Fitting a minibinder to lactoylglutathione lyase

How can a small helical protein cover a patch of aromatic rings while also satisfying the acidic side chains around it? Rings favor close, water-excluding packing, whereas carboxylates need water or a polar partner. That was the problem this site on lactoylglutathione lyase posed for a 92-residue minibinder.

The target sequence was: MKNRVTGLGGFFFKTKNPKALKEWYKNHLGLPTDDYGCTFWWKDKRGSSCSTQWSPLKENTEYFQPSDKQFMMNFRVENLTELLKTLKKEGVTIIGKVEEYEYGKFGWIMDLEGNKIELWEPVDKAFL

The starting binder was: GARRRLYYRYLRAGLRAPYFFARLRRGSPDEISLMRAMRDLDRLSRRFLTEGAAAVDEIEAVVRENADLLRSASPSFARFMEKLIEEMRAVA

In silico complex, binder last:
């Protein structure tokens, strides 16, 4: 609760053959994969439903740019706007602008080793 | 080129699909229909690179046929697809 990050929101990684890899994880580890990977549902300490996305992506994805790493992590945060303001003051590189959707706000930063990090202020509640 | 740039914009927007699938009841007819629509849009958006206007016509048909479902699941994605189709047609 005093932590800036509240949980892991996702893990995106490049793979040669996403379909074959998802089938392997389904068959051998029992992941309930779909076309986009796997959504892991869990409950936080207050009993609220939270999700973490696991997504194998094709090697030609540009989603991680400008990072050249083979993966990108998404961290769940409580207040994205406030956090980005603080991180900017601390000298952290902010990538692009905040994007807001009905399922939350997204922002991006670069860490000291050139890993792009996605920060997500979620709206986990589904009312459809 | 211009087609490639638009295709990558689709791919980026599509990465949000799991987040708006979570807004639907699992196993419902709407979830099944949306998954089918997204599978078609993924395939057609890739075909846009080589087929241009013909693929755009099919993309527009899928979006039109699923307009209410897309808008319900993600107003943001629905608006994005409408704008993307306009841009795709302009460069096709």
């Amino acid at each position: 609760m005093k932590n800036r990050v509240t949980g892991l929101g996702g893990f995106f990684f490049k793979t040669k053959n996403p379909k074959a890899l998802k089938e392997w994880y389904k068959n051998h580890l029992g992941l309930p994969t779909d076309d986009y990977g796997c959504t892991f549902w869990w409950k936080d300490k207050r009993g609220s439903s939270c999700s973490t996305q696991w997504s194998p992506l094709k090697e030609n994805t540009e989603y991680f740019q400008p990072s050249d790493k083979q993966f990108m992590m998404n961290f769940r945060v409580e207040n994205l706007t406030e956090l980005l303001k603080t991180l900017k003051k601390e000298g952290v590189t902010i990538i692009g602008k905040v994007e807001e959707y009905e399922y939350g706000k997204f922002g991006w930063i670069m860490d000291l080793e050139g890993n792009k990090i996605e920060l997500w202020e979620p709206v986990d509640k589904a009312f459809l | 080129g211009a087609r490639r740039r638009l295709y990558y914009r689709y791919l980026r927007a599509g990465l949000r699909a799991p987040y708006f699938f979570a807004r639907l009841r699992r196993g419902s007819p709407d979830e099944i229909s949306l998954m089918r629509a997204m599978r078609d849009l993924d395939r057609l958006s890739r075909r846009f690179l080589t087929e241009g206007a013909a693929a755009v016509d099919e993309i527009e048909a899928v979006v039109r046929e699923n307009a209410d479902l897309l808008r319900s699941a993600s107003p943001s994605f629905a608006r994005f697809m409408e704008k993307l189709i306009e841009e795709m047609r302009a460069v096709a």

Every structure and outcome here was a computer prediction of binding, with nothing measured. Each candidate was made from the best design so far, the incumbent, and compared with it. Mutations were always in the binder.

The first candidate carried Phe20Tyr, in the first helix, where the phenylalanine lay against target Tyr103. The modelled interface deteriorated, and the binder had no reliable placement. The only addition was a hydroxyl, which may have been costly to bury without a partner.

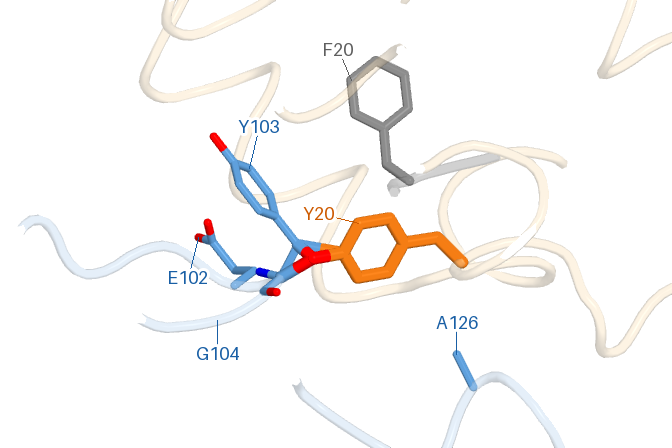
Phe20Tyr, with the old side chain gray, the new one orange, and target residues including Glu102 and Tyr103 blue. Throughout, dashed lines are the polar contacts of just the one model drawn; only those that persist from model to model count as bonds in the text.

Phe20His changed that same neighbor of target Tyr103, together with Leu24Trp at a loop position lacking any steady target contact. The modelled interface deteriorated sharply, leaving the pose uncertain. Either a more polar ring at 20 or extra bulk in the loop could have been responsible.

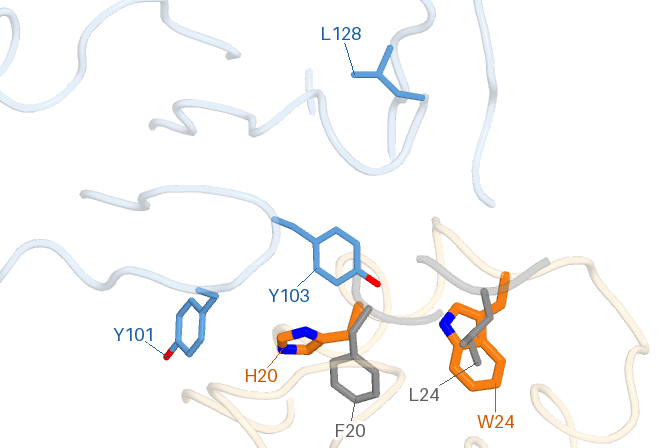
Phe20His and Leu24Trp with target Tyr101, Tyr103 and Leu128.

Binder Tyr19 nestled among target Tyr103, Phe106 and Trp120, and Tyr19Ala cut its side chain to a methyl group. A large deterioration of the modelled interface followed, with no dependable pose. Alanine was probably too small to fill that aromatic hollow.

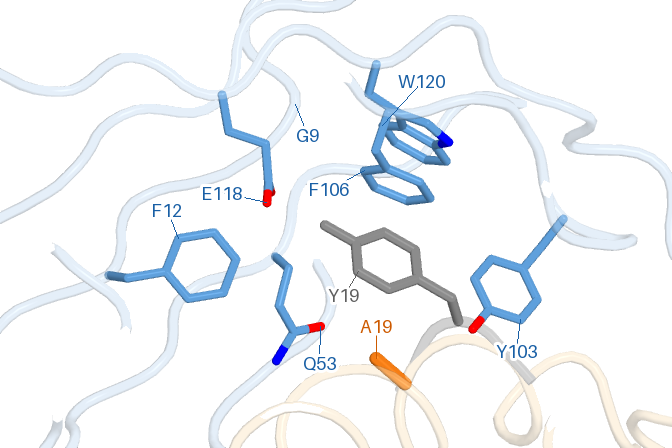
Tyr19Ala laid onto the incumbent's pose, with target Tyr103, Phe106 and Trp120.

Next came Arg23Trp with Arg39Val. Binder Arg23 lay against target Glu102 and shared a backbone hydrogen bond with target Leu128, while Arg39, in the binder's second helix, formed a salt bridge with target Asp35. The modelled interface deteriorated severely, and new contacts could not be assigned. Removing positive charge beside acidic loops was a plausible cause.

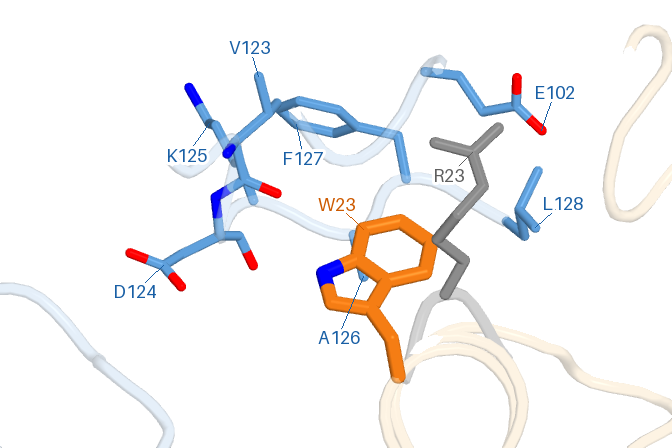
Arg23Trp overlaid on the incumbent's pose, with target Glu102, Phe127 and Leu128.

Tyr19Gln replaced the ring in the aromatic hollow, while Ser74Thr altered a loop residue hydrogen-bonded to target Glu102. Together they made the modelled interface deteriorate greatly, with no clear placement. Losing the ring may have sufficed, as it had with alanine, though threonine's effect was not separated.

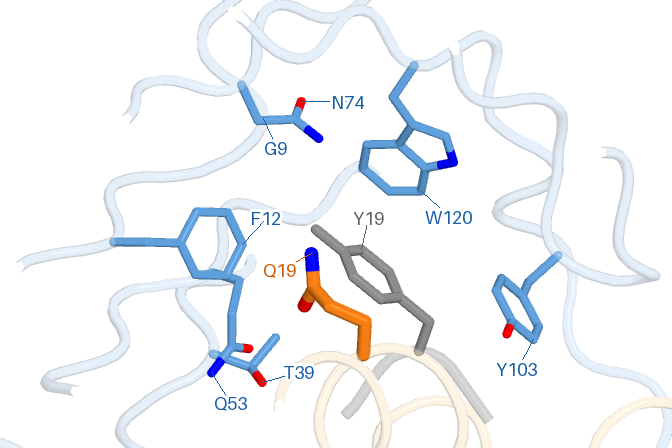
Tyr19Gln on the incumbent's pose, with target Gln53, Tyr103 and Trp120.

Ala17Gly removed a methyl group that touched target Tyr36. The modelled interface deteriorated steeply, and the pose became unreliable. Glycine likely both gave up the packing and loosened the helix that carried most of the interface.

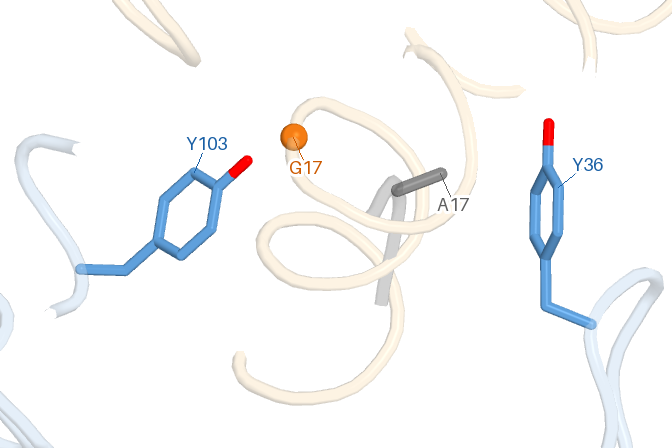
Ala17Gly superimposed on the incumbent's pose, with target Tyr36 and Tyr103.

Arg16His was paired with Leu24Lys. Binder Arg16 hydrogen-bonded to target Tyr63, rested on target Tyr103 and Phe106, and formed a salt bridge with target Glu118; binder Leu24 had no regular partner. The modelled interface deteriorated heavily. Without a trustworthy pose, neither mutation could be singled out.

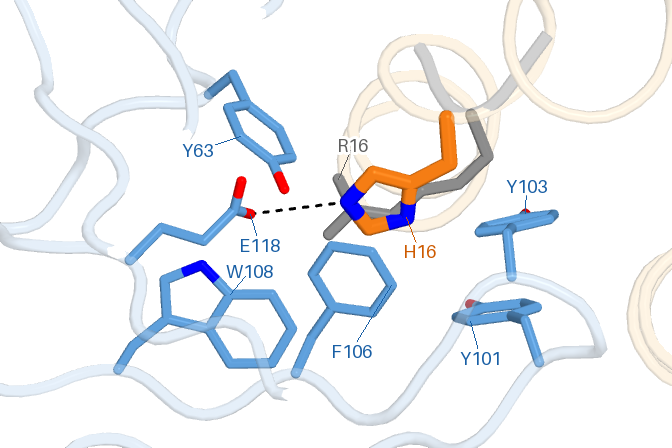
Arg16His with target Tyr63, Tyr103, Phe106 and Glu118.

Another candidate combined Arg16His, at that same aromatic and charged contact, with Gly14Ser, where glycine only grazed target Tyr36. The modelled interface improved, and this became the incumbent. Serine still just brushed the tyrosine, while histidine packed against target Tyr101, Tyr103 and Phe106 and hydrogen-bonded to Tyr103. A compact polar ring may have suited these aromatics, or serine may have steadied the helix. Either way, histidine's fortunes depended on the accompanying mutation.

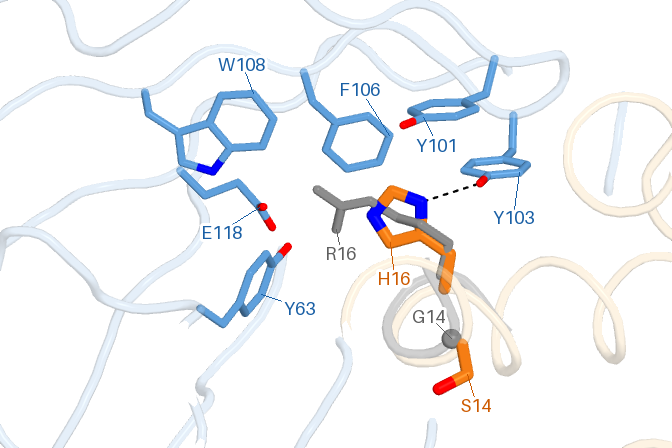
Arg16His and Gly14Ser with target Tyr101, Tyr103 and Phe106.

Binder Arg12 leaned on target Tyr63 and formed a salt bridge with target Glu99. With Arg12Phe, the modelled interface deteriorated markedly. The new ring kept the tyrosine contact, but the bridge vanished and the binder shifted. Its Arg4, Leu11 and Leu15 gained contacts with target Glu62, Tyr63 and Phe12, respectively, while its His16 lost target Tyr101 and the hydrogen bond to target Tyr103. The charge pair had probably helped hold the helix in register.

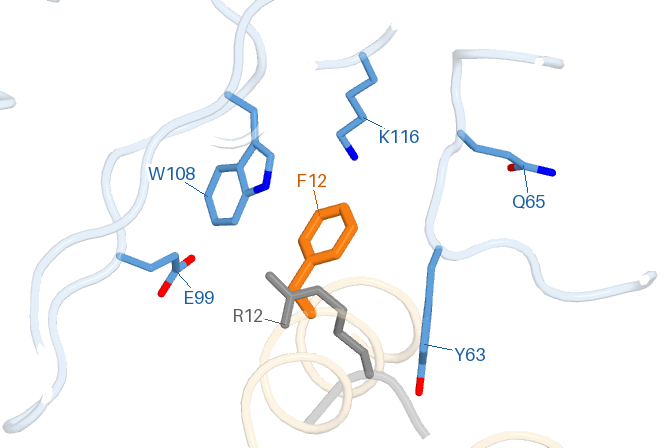
Arg12Phe with target Tyr63, Glu99 and Trp108.

Ser14Glu lengthened the residue skimming target Tyr36, and Lys83Ala shortened one in the fourth helix that had no lasting target contact. The modelled interface improved, and both were carried forward. Binder Glu14 now packed against target Tyr36, although binder Met38 lost its packing on that ring and binder Asp42 its hydrogen bond to it. Glutamate's reach or helical preference may have helped, but so might the alanine.

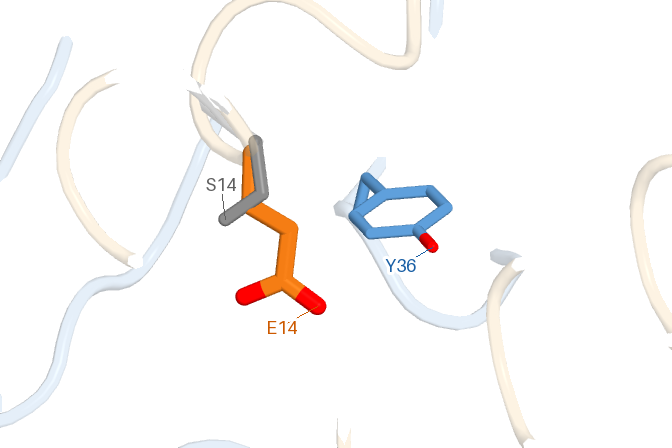
Ser14Glu with target Tyr36.

His16Ile replaced the ring lying against target Tyr101, Tyr103 and Phe106, and Ala22Tyr enlarged a residue touching target Trp41. The result was a severe deterioration of the modelled interface, with no settled pose. Isoleucine could not supply histidine's hydrogen bond, and tyrosine may have crowded the tryptophan.

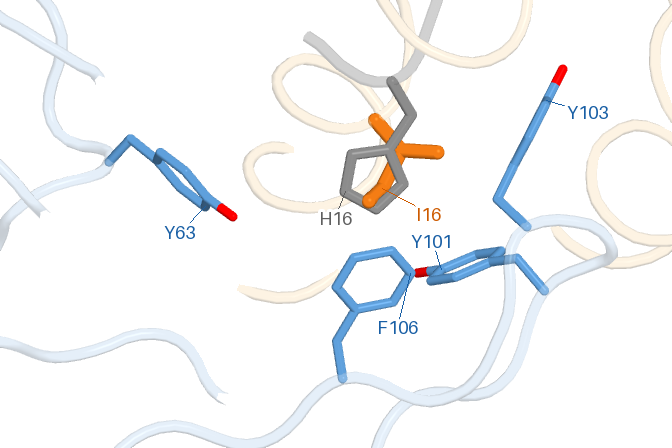
His16Ile with target Tyr63, Tyr101, Tyr103 and Phe106.

Binder Pro18 sat against target Tyr36 and Gln53, and binder Ser74 hydrogen-bonded to target Glu102. Under Pro18Tyr and Ser74Asn, the modelled interface deteriorated greatly and the binder's position was unresolved. Either larger side chain might have disturbed a close fit.

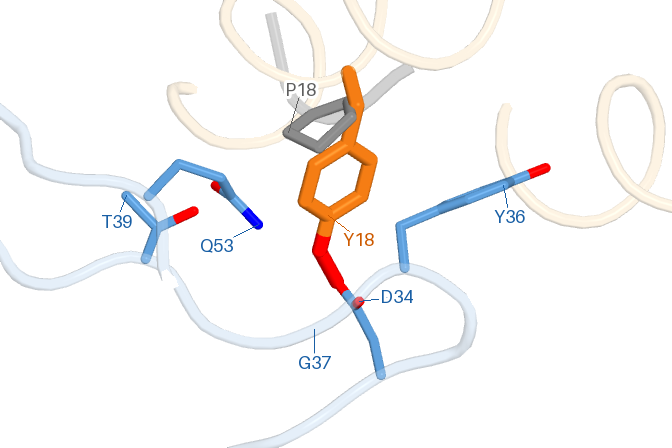
Pro18Tyr with target Tyr36, Thr39 and Gln53.

Arg12Leu and Arg39Asp changed the arginines paired with target Glu99 and Asp35, respectively. The modelled interface deteriorated sharply, yielding no credible pose. Neither replacement could keep its salt bridge, and aspartate probably added repulsion from the acidic loop.

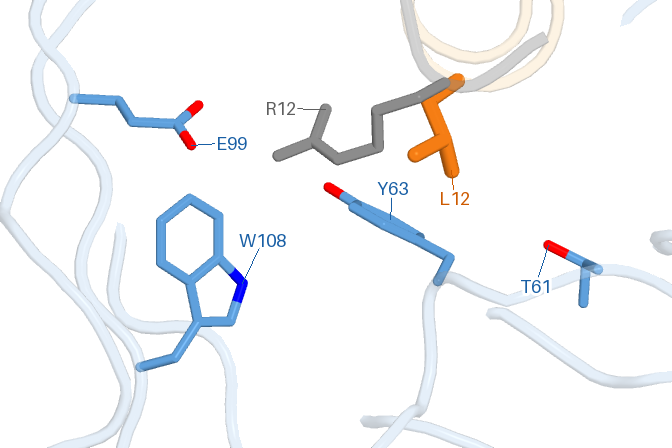
Arg12Leu laid onto the incumbent's pose, with target Tyr63 and Glu99.

Arg23Glu and Ser74Ala both concerned target Glu102, which the arginine touched and the serine hydrogen-bonded. Here the modelled interface deteriorated substantially, and placement was uncertain. The likely trouble was bringing an acid toward that glutamate while withdrawing a hydrogen-bond donor.

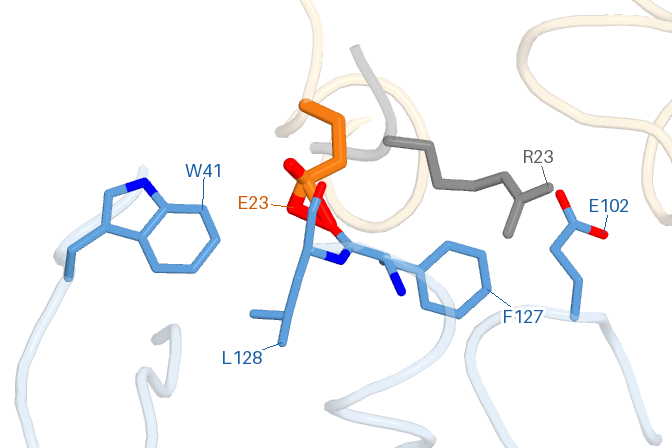
Arg23Glu with target Trp41, Glu102, Phe127 and Leu128.

Tyr8Arg changed a residue that hydrogen-bonded to target Asn60 and lay against target Glu62, while His16Arg put arginine back among target Tyr101, Tyr103 and Phe106. The modelled interface was essentially unchanged, so the incumbent stayed. Binder Arg8 formed a salt bridge with target Glu62, and binder Arg16 touched the tyrosines but lacked histidine's hydrogen bond and phenylalanine contact. Elsewhere, binder Arg26 reached target Pro32 and binder Ser76 left target Tyr101. Gains and losses may simply have cancelled.

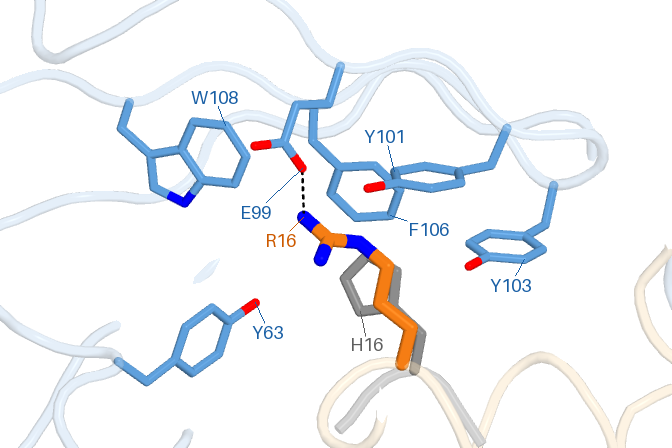
His16Arg with target Tyr101, Tyr103 and Phe106.

Met35Arg, in the second helix, replaced a methionine resting on target Asp35 and Tyr36. The modelled interface improved, making this candidate the incumbent. Arginine traded that packing for a salt bridge with target Asp34. Because the mutation came alone, the gain was its own, probably because a positive charge suited this acidic loop better than a nonpolar chain.

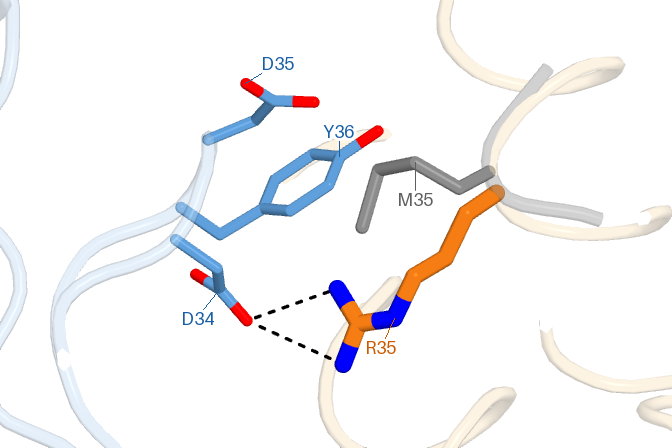
Met35Arg with target Asp34, Asp35 and Tyr36.

Glu14Ser shortened the side chain against target Tyr36, and Arg23Glu reversed the charge beside target Glu102. The modelled interface deteriorated steeply, without a reliable pose. Serine had served in an earlier incumbent, whereas both candidates with Arg23Glu fared badly, so charge repulsion was the likelier explanation.

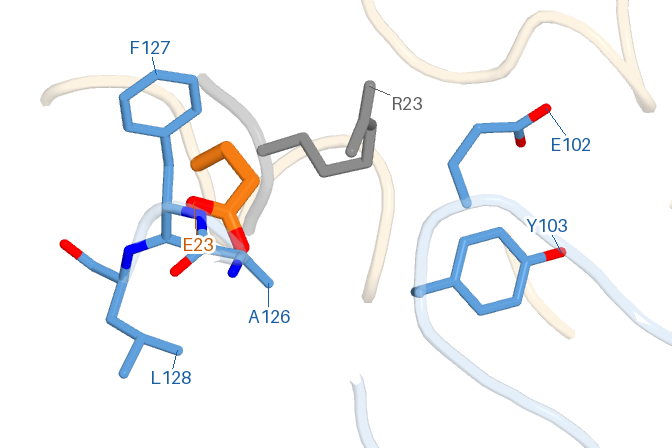
Arg23Glu overlaid on the incumbent's pose, with target Glu102, Tyr103 and Leu128.

Pro18Leu altered only the proline that met target Tyr36 and Gln53. Deterioration of the modelled interface was large, and no convincing placement emerged. Taken with the tyrosine variant, this suggested a need for proline's compactness or the backbone shape it imposed.

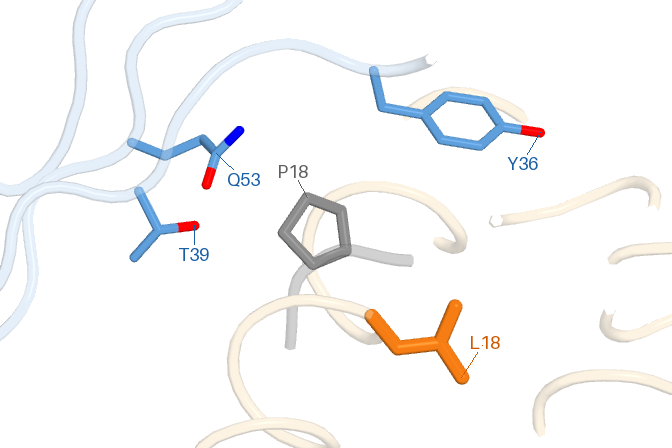
Pro18Leu with target Tyr36, Thr39 and Gln53.

Leu15Phe enlarged a residue packed against target Leu57 and Tyr63, and Arg35Phe replaced the partner of target Asp34. The modelled interface deteriorated greatly. Binder Phe15 kept leucine's contacts and added target Phe12, while binder Phe35 lay along target Asp34, Asp35 and Tyr36. The added packing apparently could not offset the lost salt bridge, crowding at position 15, or both.

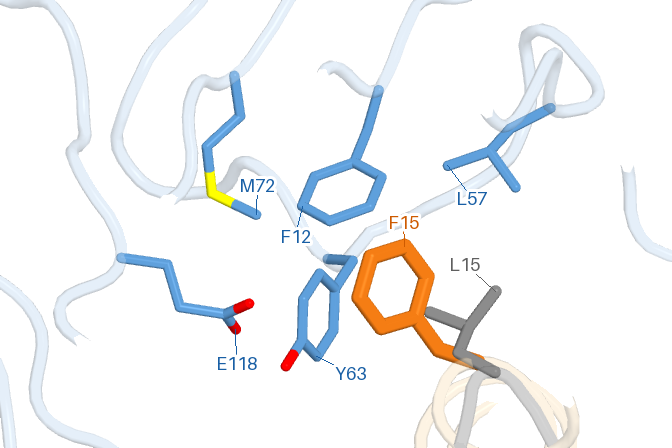
Leu15Phe with target Phe12, Leu57 and Tyr63.

The best design overall was therefore the candidate that introduced Met35Arg. It differed from the start by Gly14Glu, Arg16His, Met35Arg and Lys83Ala, and its modelled interface was greatly improved and confidently predicted.

Its sequence was: GARRRLYYRYLRAELHAPYFFARLRRGSPDEISLRRAMRDLDRLSRRFLTEGAAAVDEIEAVVRENADLLRSASPSFARFMEALIEEMRAVA

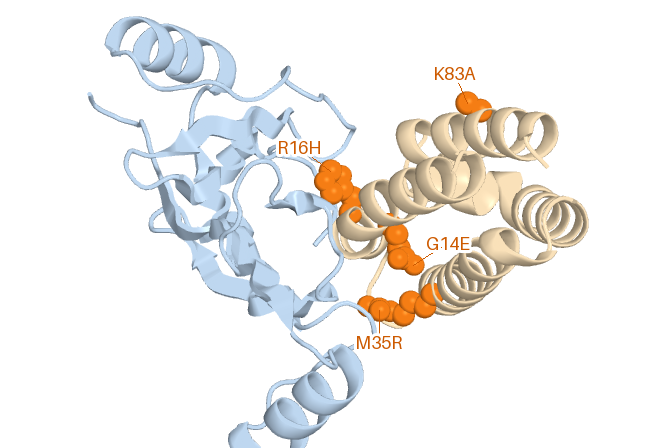
The final complex, with the target pale blue, the binder pale orange, and side chains that differ from the start as orange spheres.

What the predictions favored was a first helix fitted closely to the target's aromatic residues. That meant tyrosine at binder position 19 against target Tyr103, Phe106 and Trp120, phenylalanine at 20, and compact alanine and proline at 17 and 18 against target Tyr36. The best binder also had Glu14, Leu15, His16 and Ala22, although these were tested only in pairs, and arginine remained workable at 16.

Around that core, the predictions favored positive or hydrogen-bonding partners for the acidic loops: binder Arg12 for target Glu99, binder Arg35 for target Asp34 and, on the evidence of paired mutations, binder Arg39 for target Asp35 and binder Arg23 and Ser74 for target Glu102. They disfavored removing the ring at 19, making the ring at 20 more polar, putting glycine at 17 or bulk at 18, and exchanging those arginines for acidic or nonpolar residues.